Shaping a nanobody against a PsbP C-terminal domain-containing protein

The target was a PsbP C-terminal domain-containing protein from Flavobacteriales, possibly just one domain of it: MKTIKLFSVTLLISIFLTTCDATKIVNPNFNQKILFEAGYINFAWGKVHTGFLIDSVGNVFCYNLPQHWNNIDSLNQISEQAMDANLSQTNGVCLTINLAELKSKLPLLSNASRATTTKPKNEMNDAGVSYYLGYTFNNQTKIYKQVLLKQTGDWAINNNSKAAEDLETWLFSISQQLNNLR

The starting binder was a nanobody of 124 residues: QVQLQESGGGLVQAGGSLRLSCAASGRTSSIATMGWFRQAPGKEREFVAAVILQFLLAYYADSVKGRFTISRDNAKNTVFLQMNSLKPEDTAVYYCAGQGEIEISLTADDYAYWGKGTQVTVSS

Folding the sequences together gives this model.
């Protein structure tokens, strides 16, 4: 059946309204430096704040007890400048990953970025929080938008996509690689 | 640029409950962590509880743990302090505070934004 029918609806609105192109906002773009983050934070047993950022060329930047970590805002956004400041707070590159492997994850990030999340559920006390994150980037505004893939620990939140589950599993495997490289 | 407004204080008998609210307005994107401090007459401001808003990661002073619960309403930029099993020792002015870092600090000086406070009085 016809891409032309979809294209004909597109042509009726093809001037600018024909397809719901949610995927274009989340497409990978080379002006985006940071793609993924994972980490752990807890204050109950002494301060712990460790994690890593993954850039678009496969560098993994580890962080431990950063002094001035910028957060996302109430719209789940963080500016390029604030993210670059966070990157400067890392201990440099602690691992590299294969670029083809990284590229294989970008469609999953696009899919996960369109999914809803579950309401937060209190599951534990004083266990802290593990977080698994992706980022999309608006090249016009230079603002990242955070994609929650999974949060575990005291307050659990799931992304309602299989893509996010696969990304969380992959990010967890990277954390295990980091532990093995001690 | 950021305004914090507390409400919900008042007079209650020992063993009772109160729920404090803190509404944030203005440039609320500047706030990553919100907390509650209290000050009794003649004492220094002391930490009560805080939450890292992104993760809902909360931390409580030992004197209130198990009795007080912090929560938020994402839609209204509002944080709540549910105070149960209140004691006369809980009598104080309660202040909402905010900071831009993902950090639970017990030190008032680390918080950049402050409300005007709300009086809580617990009668014996």
């Amino acid at each position: 059946m016809k891409t032309i029918k979809l294209f004909s609806v597109t042509l009726l609105i093809s001037i600018f309204l024909t397809t719901c192109d949610a995927t274009k906002i989340v497409n990978p773009n080379f002006n985006q430096k940071i793609l993924f983050e994972a980490g752990y934070i807890n204050f109950a047993w002494g301060k712990v704040h460790t994690g890593f950022l993954i850039d678009s060329v496969g560098n993994v930047f580890c962080y431990n007890l950063p002094q001035h970590w910028n957060n996302i805002d109430s719209l789940n956004q963080i500016s390029e400048q604030a993210m670059d400041a966070n990157l400067s707070q890392t201990n440099g590159v602690c691992l590299t990953i294969n670029l083809a492997e990284l590229k294989s994850k970008l469609p999953l990030l696009s899919n996960a970025s369109r999914a809803t999340t579950t309401k937060p559920k209190n599951e534990m006390n004083d266990a802290g929080v593990s977080y698994y994150l992706g980022y999309t980037f608006n090249n016009q505004t230079k603002i990242y938008k955070q994609v929650l893939l999974k949060q575990t620990g005291d307050w659990a939140i799931n992304n309602n996509s299989k893509a996010a589950e696969d990304l969380e599993t992959w990010l967890f495997s990277i954390s295990q690689q980091l532990n093995n490289l001690r | 640029q950021v305004q914090l407004q507390e409400s919900g204080g008042g007079l209650v008998q020992a063993g009772g409950s109160l729920r404090l609210s803190c509404a944030a307005s203005g440039r609320t994107s500047s706030i990553a962590t919100m907390g509650w401090f209290r000050q009794a007459p003649g004492k220094e401001r002391e930490f009560v509880a805080a939450v890292i808003l992104q993760f809902l990661l909360a931390y409580y002073a030992d004197s209130v743990k198990g009795r007080f619960t912090i929560s938020r309403d994402n839609a209204k930029n509002t944080v709540f302090l549910q105070m149960n099993s209140l004691k006369p020792e809980d009598t104080a002015v309660y202040y909402c505070a905010g900071q831009g870092e993902i950090e639970i600090s017990l030190t008032a000086d680390d918080y950049a934004y402050w409300g005007k406070g709300t009086q809580v009085t617990v009668s014996s």

Every structure and binding outcome here was computed, and none was measured. Residues are numbered sequentially along each chain, without an antibody numbering scheme.

The site combined strands and loops of the target. In the starting model, the binder's CDR2 lay across the target's strand residues Ile41, Val129 and Tyr131 and reached Pro120 and Trp155 in nearby loops. CDR3 faced the target's Phe43, Lys47, His68 and Asn71, with CDR1 also meeting Asn71. Each mutant was built on, and compared with, the best design so far, which we call the parent.

1. We begin with S29N, whose predicted effect on binding was neutral. The binder's Ser29, in CDR1, had only grazed the target's Asp73, and the longer asparagine settled against it. That contact apparently added little, and the parent kept its serine.

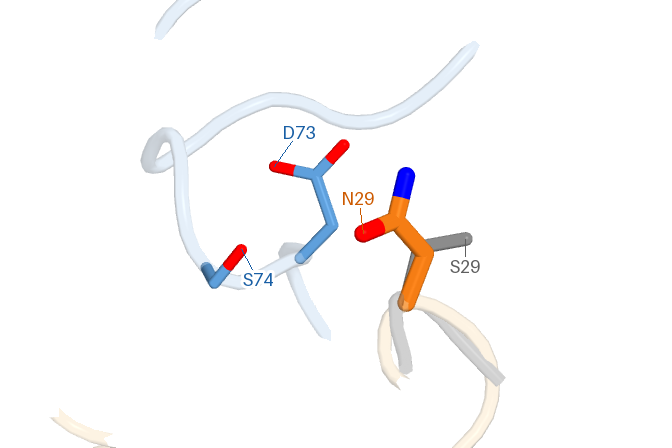
S29N near the target's Asp73 and Ser74, with the old side chain gray, the new one orange and target residues blue, as in all the close-ups. Each close-up shows one of several predicted models, with close polar atoms joined by dashes; the text goes by what most predictions agree on, which may be fewer bonds.

2. After L56D, predicted affinity fell sharply. Leu56, in CDR2, had rested against the target's Pro120 and Trp155 and made a backbone hydrogen bond to Trp155. With aspartate there, the model could not place the binder reliably. A short, charged side chain may have been a poor match for those two rings in this parent, but there were no dependable contacts to check. Leucine stayed.

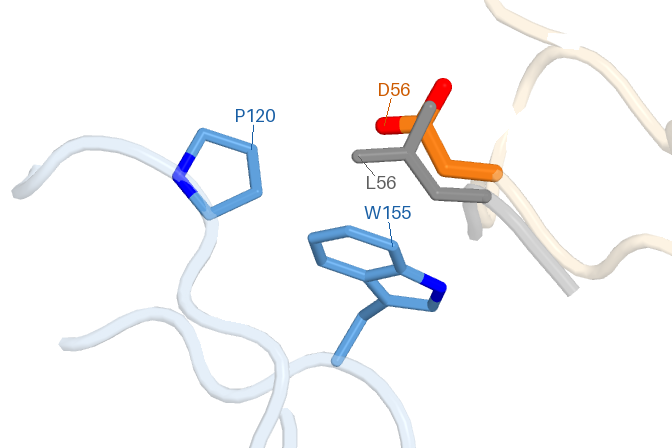
L56D with the target's Pro120 and Trp155.

3. I104P, in CDR3, was predicted to be a stronger binder than its parent. Proline touched the target's Phe43, just as isoleucine had, and the differences lay elsewhere. The binder's Tyr59 gained a hydrogen bond to the backbone of Phe43. Meanwhile, its Ala32 left the target's Asn71, its Leu57 left Phe43, and its Phe55 lost a backbone hydrogen bond to the target's Gln151. Proline restricts the backbone, so it may have settled the loop and shifted the fit as a whole. This mutant became the parent.

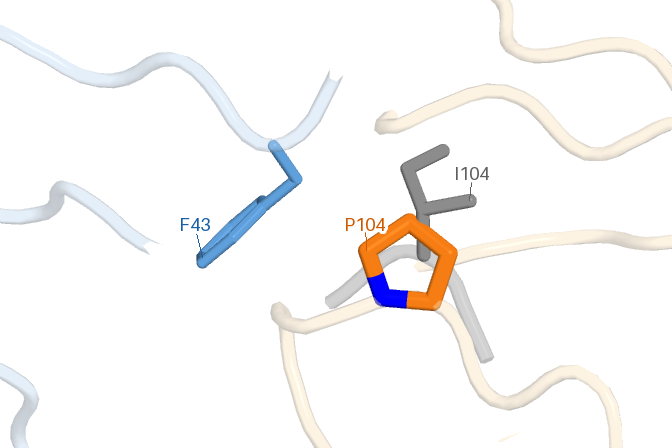
I104P with the target's Phe43.

4. The F55E mutant was expected to bind far less avidly than the parent. Phe55, in CDR2, had covered the target's Ile41, Val129 and Tyr131, a largely nonpolar strand surface. With glutamate, no trustworthy arrangement of the complex emerged. Burying a carboxylate costs it its surrounding water, and this patch probably offered little in return. The substitution was dropped.

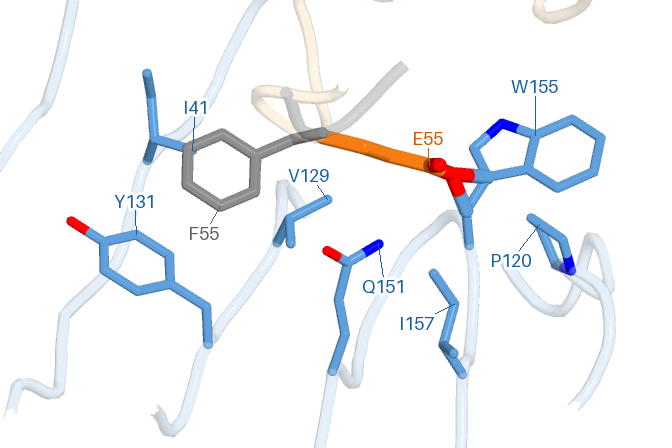
F55E among target residues including Ile41, Val129, Tyr131 and Gln151.

5. By the model's reckoning, F55W+I102L bound more strongly than the parent. Trp55 kept the phenylalanine's contacts with the target's Ile41, Val129 and Tyr131, and its larger ring system reached Leu133 and Gln151 as well. In CDR3, Ile102 had lain against the target's Ile41 and His49, whereas Leu102 met Trp69. Wider coverage of the strands and a better seat for the CDR3 side chain were both plausible, and we cannot divide the credit. Both substitutions were carried forward.

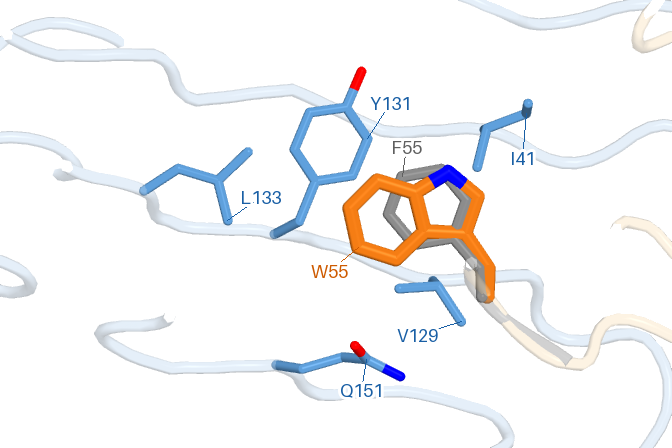
F55W with the target's Ile41, Val129, Tyr131, Leu133 and Gln151.

6. P104F had a strongly unfavorable effect on predicted binding. Phenylalanine still touched the target's Phe43, and the binder's Leu102 even picked up the target's Asn71, so the contacts did not explain the loss. Having seen isoleucine, proline and phenylalanine all reach the same ring, we might infer that proline's compact shape or backbone constraint mattered more than the contact. Pro104 remained.

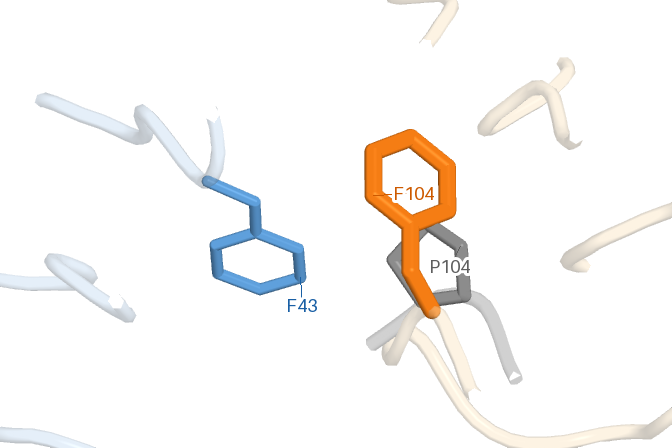
P104F with the target's Phe43.

7. Modelled affinity after E103I was greatly reduced. Glu103, in CDR3, had lain along the target's Phe43 and Lys47 and formed a salt bridge with the lysine. Isoleucine touched both residues but had no charge to offer. The likely lesson was that this position needed a polar partner for the target as well as a fit against it. Glutamate was retained.

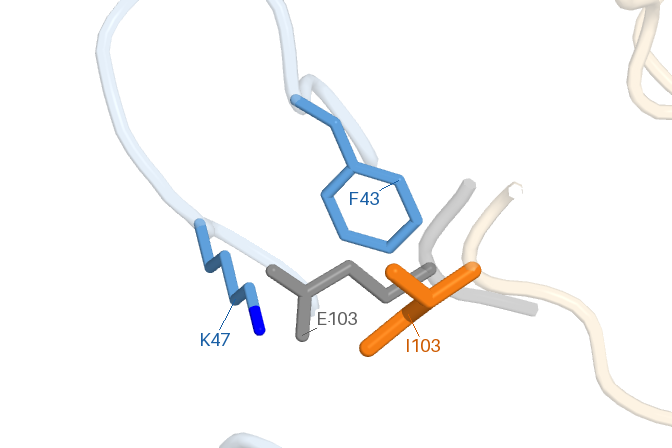
E103I with the target's Phe43 and Lys47.

8. S29T was computed to be about as effective a binder as its parent. Ser29 had brushed the target's Asn71 and Asp73, and threonine made fuller contact with Asp73. As with asparagine, leaning on that residue made no clear difference, suggesting that this was the edge of the interface. The parent was unchanged.

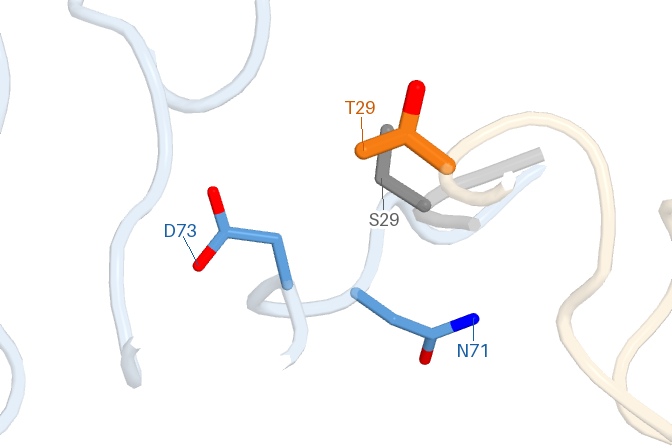
S29T with the target's Asn71 and Asp73.

9. L56D, now made on the parent carrying Trp55, Leu102 and Pro104, was expected to bind much as that parent did. Here Leu56 touched the target's Trp155 but no longer Pro120, and aspartate preserved both that contact and the backbone hydrogen bond. Notice the contrast with the same substitution in the starting design. Perhaps leucine now had less to lose, or the rest of the interface held the loop more securely. With no gain predicted, leucine stayed.

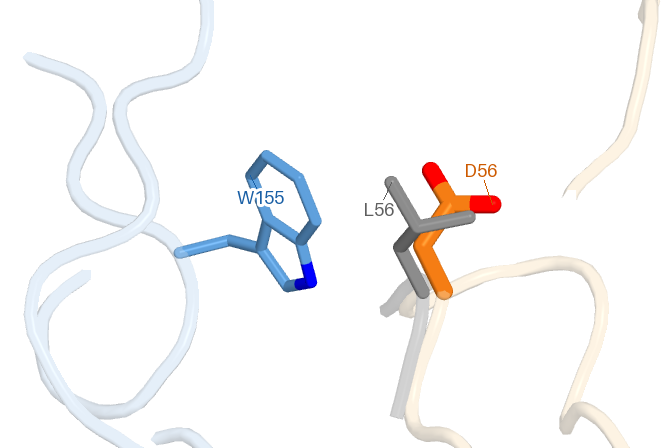
L56D with the target's Trp155.

10. The model reckoned Q54N+P104H a much weaker binder than the parent. Gln54, in CDR2, had touched the target's Ile72 and hydrogen-bonded to Gln146, while Pro104 had met Phe43. The double mutant could not be positioned with any certainty. The shorter asparagine might have fallen short of Gln146, and histidine gave up proline's constraint, so either could have been responsible. Neither was kept.

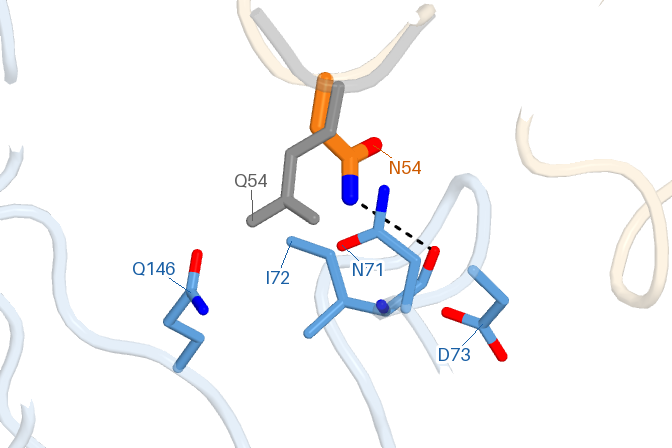
Q54N with the target's Asn71, Ile72, Asp73 and Gln146.

11. W55F+E103D was unfavorable for predicted binding. Phe55 still covered the target's Ile41, Val129 and Tyr131 and made a backbone hydrogen bond to Gln151, but it gave up tryptophan's packing against Leu133 and Gln151. Asp103 kept the salt bridge to the target's Lys47 and the contact with Phe43, yet no longer lay along the lysine. Elsewhere, the binder's Leu56 gained the target's Pro120, and its Leu102 gained Asn71. Both substitutions shrank a side chain while keeping its chemistry, so lost reach at either position may have been the cost. The parent stood.

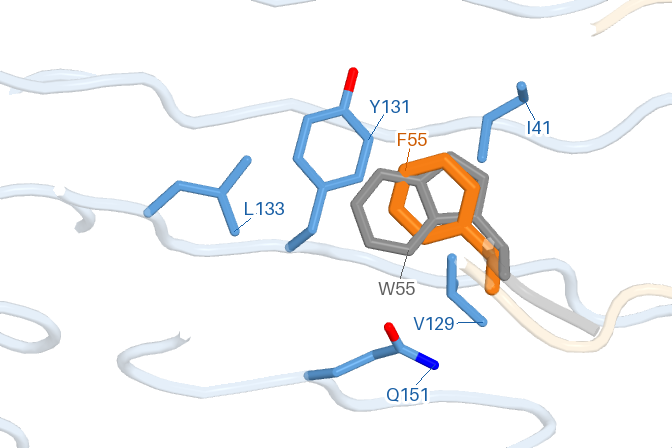
W55F with the target's Ile41, Val129, Tyr131, Leu133 and Gln151.

12. L57F reduced the predicted affinity. Leu57, in CDR2, had fitted against the target's Ile41, Gly128, Val129 and Asp154. Phenylalanine kept Gly128 and Val129 but traded the others for Asn42, Phe43 and Ala44, and the binder's Tyr59 lost its hydrogen bond to the Phe43 backbone. The binder's Trp55 exchanged packing against the target's Gln151 for a backbone hydrogen bond, and its Leu56 gained Pro120. The ring seemed to intrude on the stretch of target that Tyr59 used. Leucine was kept.

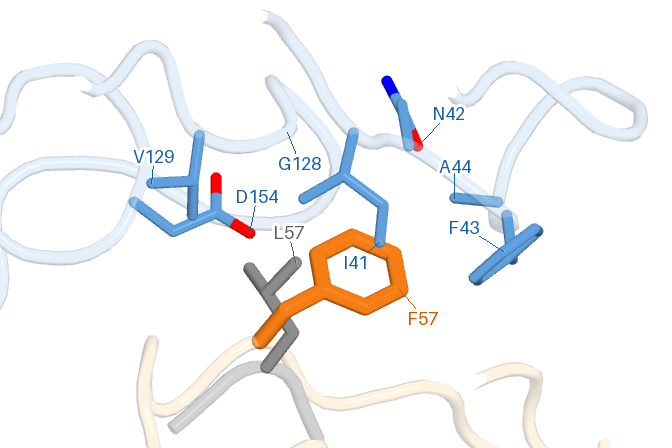
L57F with the target's Ile41, Asn42, Phe43, Ala44, Gly128, Val129 and Asp154.

13. L56Y was modelled as a stronger binder than its parent. Tyrosine preserved leucine's contact and backbone hydrogen bond with the target's Trp155, and it also reached Pro120. In addition, the binder's Trp55 gained a backbone hydrogen bond to the target's Gln151, and its Leu102 met Asn71. Aromatic rings sit well against both proline and tryptophan, so tyrosine probably bridged a space that leucine and aspartate had only partly filled in this parent. It was carried forward.

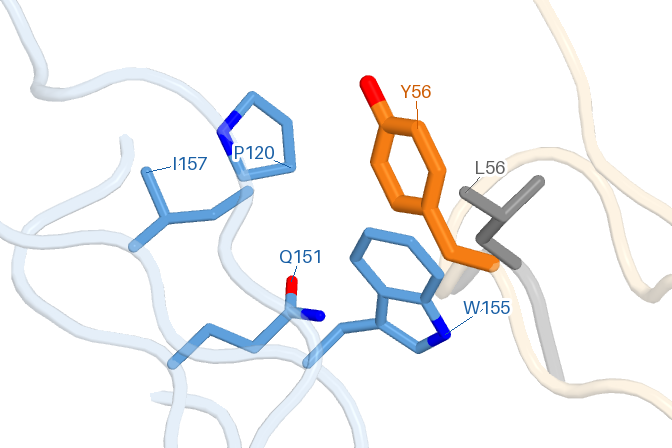
L56Y with the target's Pro120, Gln151, Trp155 and Ile157.

14. The Q99K+E103Y mutant was expected to bind less avidly than the parent. Position 99, in CDR3, made no lasting target contact as either glutamine or lysine. Tyr103 kept the target's Phe43 but left Lys47, instead touching His49 and Pro66 and hydrogen-bonding to His49 and the Pro66 backbone. The binder also lost the contacts of Ile52 with the target's Phe43 and of Leu57 with Val129, along with the hydrogen bond from Glu101 to His68. The new bonds may not have repaid these losses and the missing salt bridge, although an indirect effect of Lys99 could not be excluded. Both substitutions were dropped.

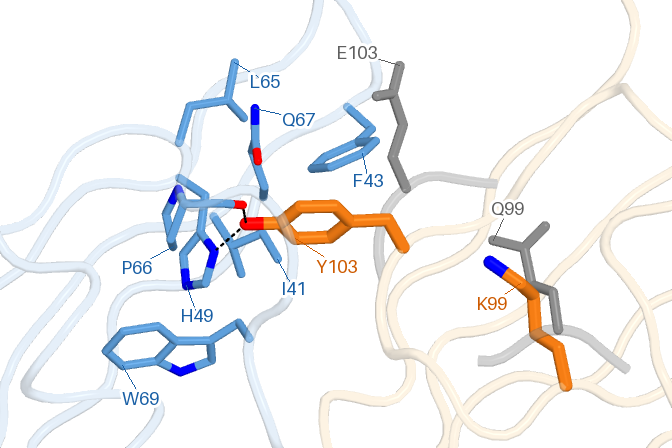
Q99K+E103Y with target residues including Phe43, His49 and Pro66.

15. By the model's estimate, Y59I was a weaker binder than the parent. Tyr59, in CDR2, had rested against the target's Phe43 and Ala44 and hydrogen-bonded to the Phe43 backbone. Isoleucine, shorter and without a hydroxyl, kept only the contact with Phe43. Both reach and hydrogen bonding probably counted here, and tyrosine stayed.

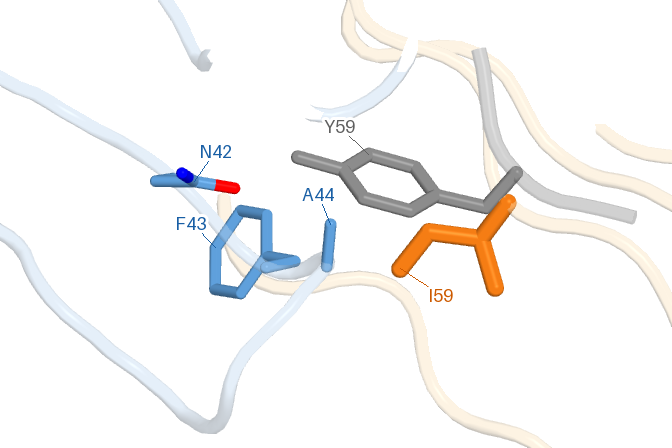
Y59I with the target's Asn42, Phe43 and Ala44.

The best design overall carried F55W+L56Y+I102L+I104P. It was predicted to bind far better than the starting nanobody, with moderate confidence in the modelled interface.

Its sequence was: QVQLQESGGGLVQAGGSLRLSCAASGRTSSIATMGWFRQAPGKEREFVAAVILQWYLAYYADSVKGRFTISRDNAKNTVFLQMNSLKPEDTAVYYCAGQGELEPSLTADDYAYWGKGTQVTVSS

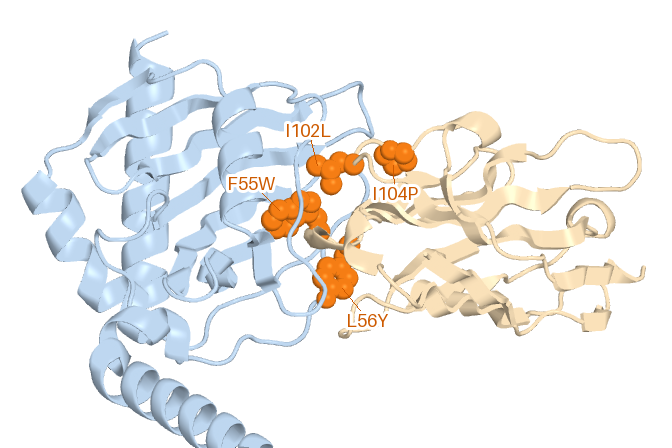
The whole final complex, with the target pale blue, the binder pale orange and the side chains that differ from the start shown as orange spheres.

So what did this target want? In CDR2, the predictions favored a large aromatic at binder position 55, over the target's Ile41, Val129, Tyr131 and Leu133, and tyrosine at 56, against Pro120 and Trp155. They preferred leucine at 57, beside Gly128 and Val129, and tyrosine at 59, bonding to the Phe43 backbone. The binder's Gln54 supplied a hydrogen bond to the target's Gln146, though it was never changed alone.

In CDR3, the predictions favored glutamate at 103, paired with the target's Lys47, and proline at 104. Proline was not among the final model's main contacts, consistent with a role in shaping the loop. Leucine at 102 lay against the target's Trp69 and Asn71, but its own contribution was never isolated.

The predictions argued against a negative charge at 55, an aromatic at 57, phenylalanine at 104, and giving up the acid at 103 or the tyrosine at 59. Aspartate at 56 was at best neutral, and small polar substitutions at 29 changed little.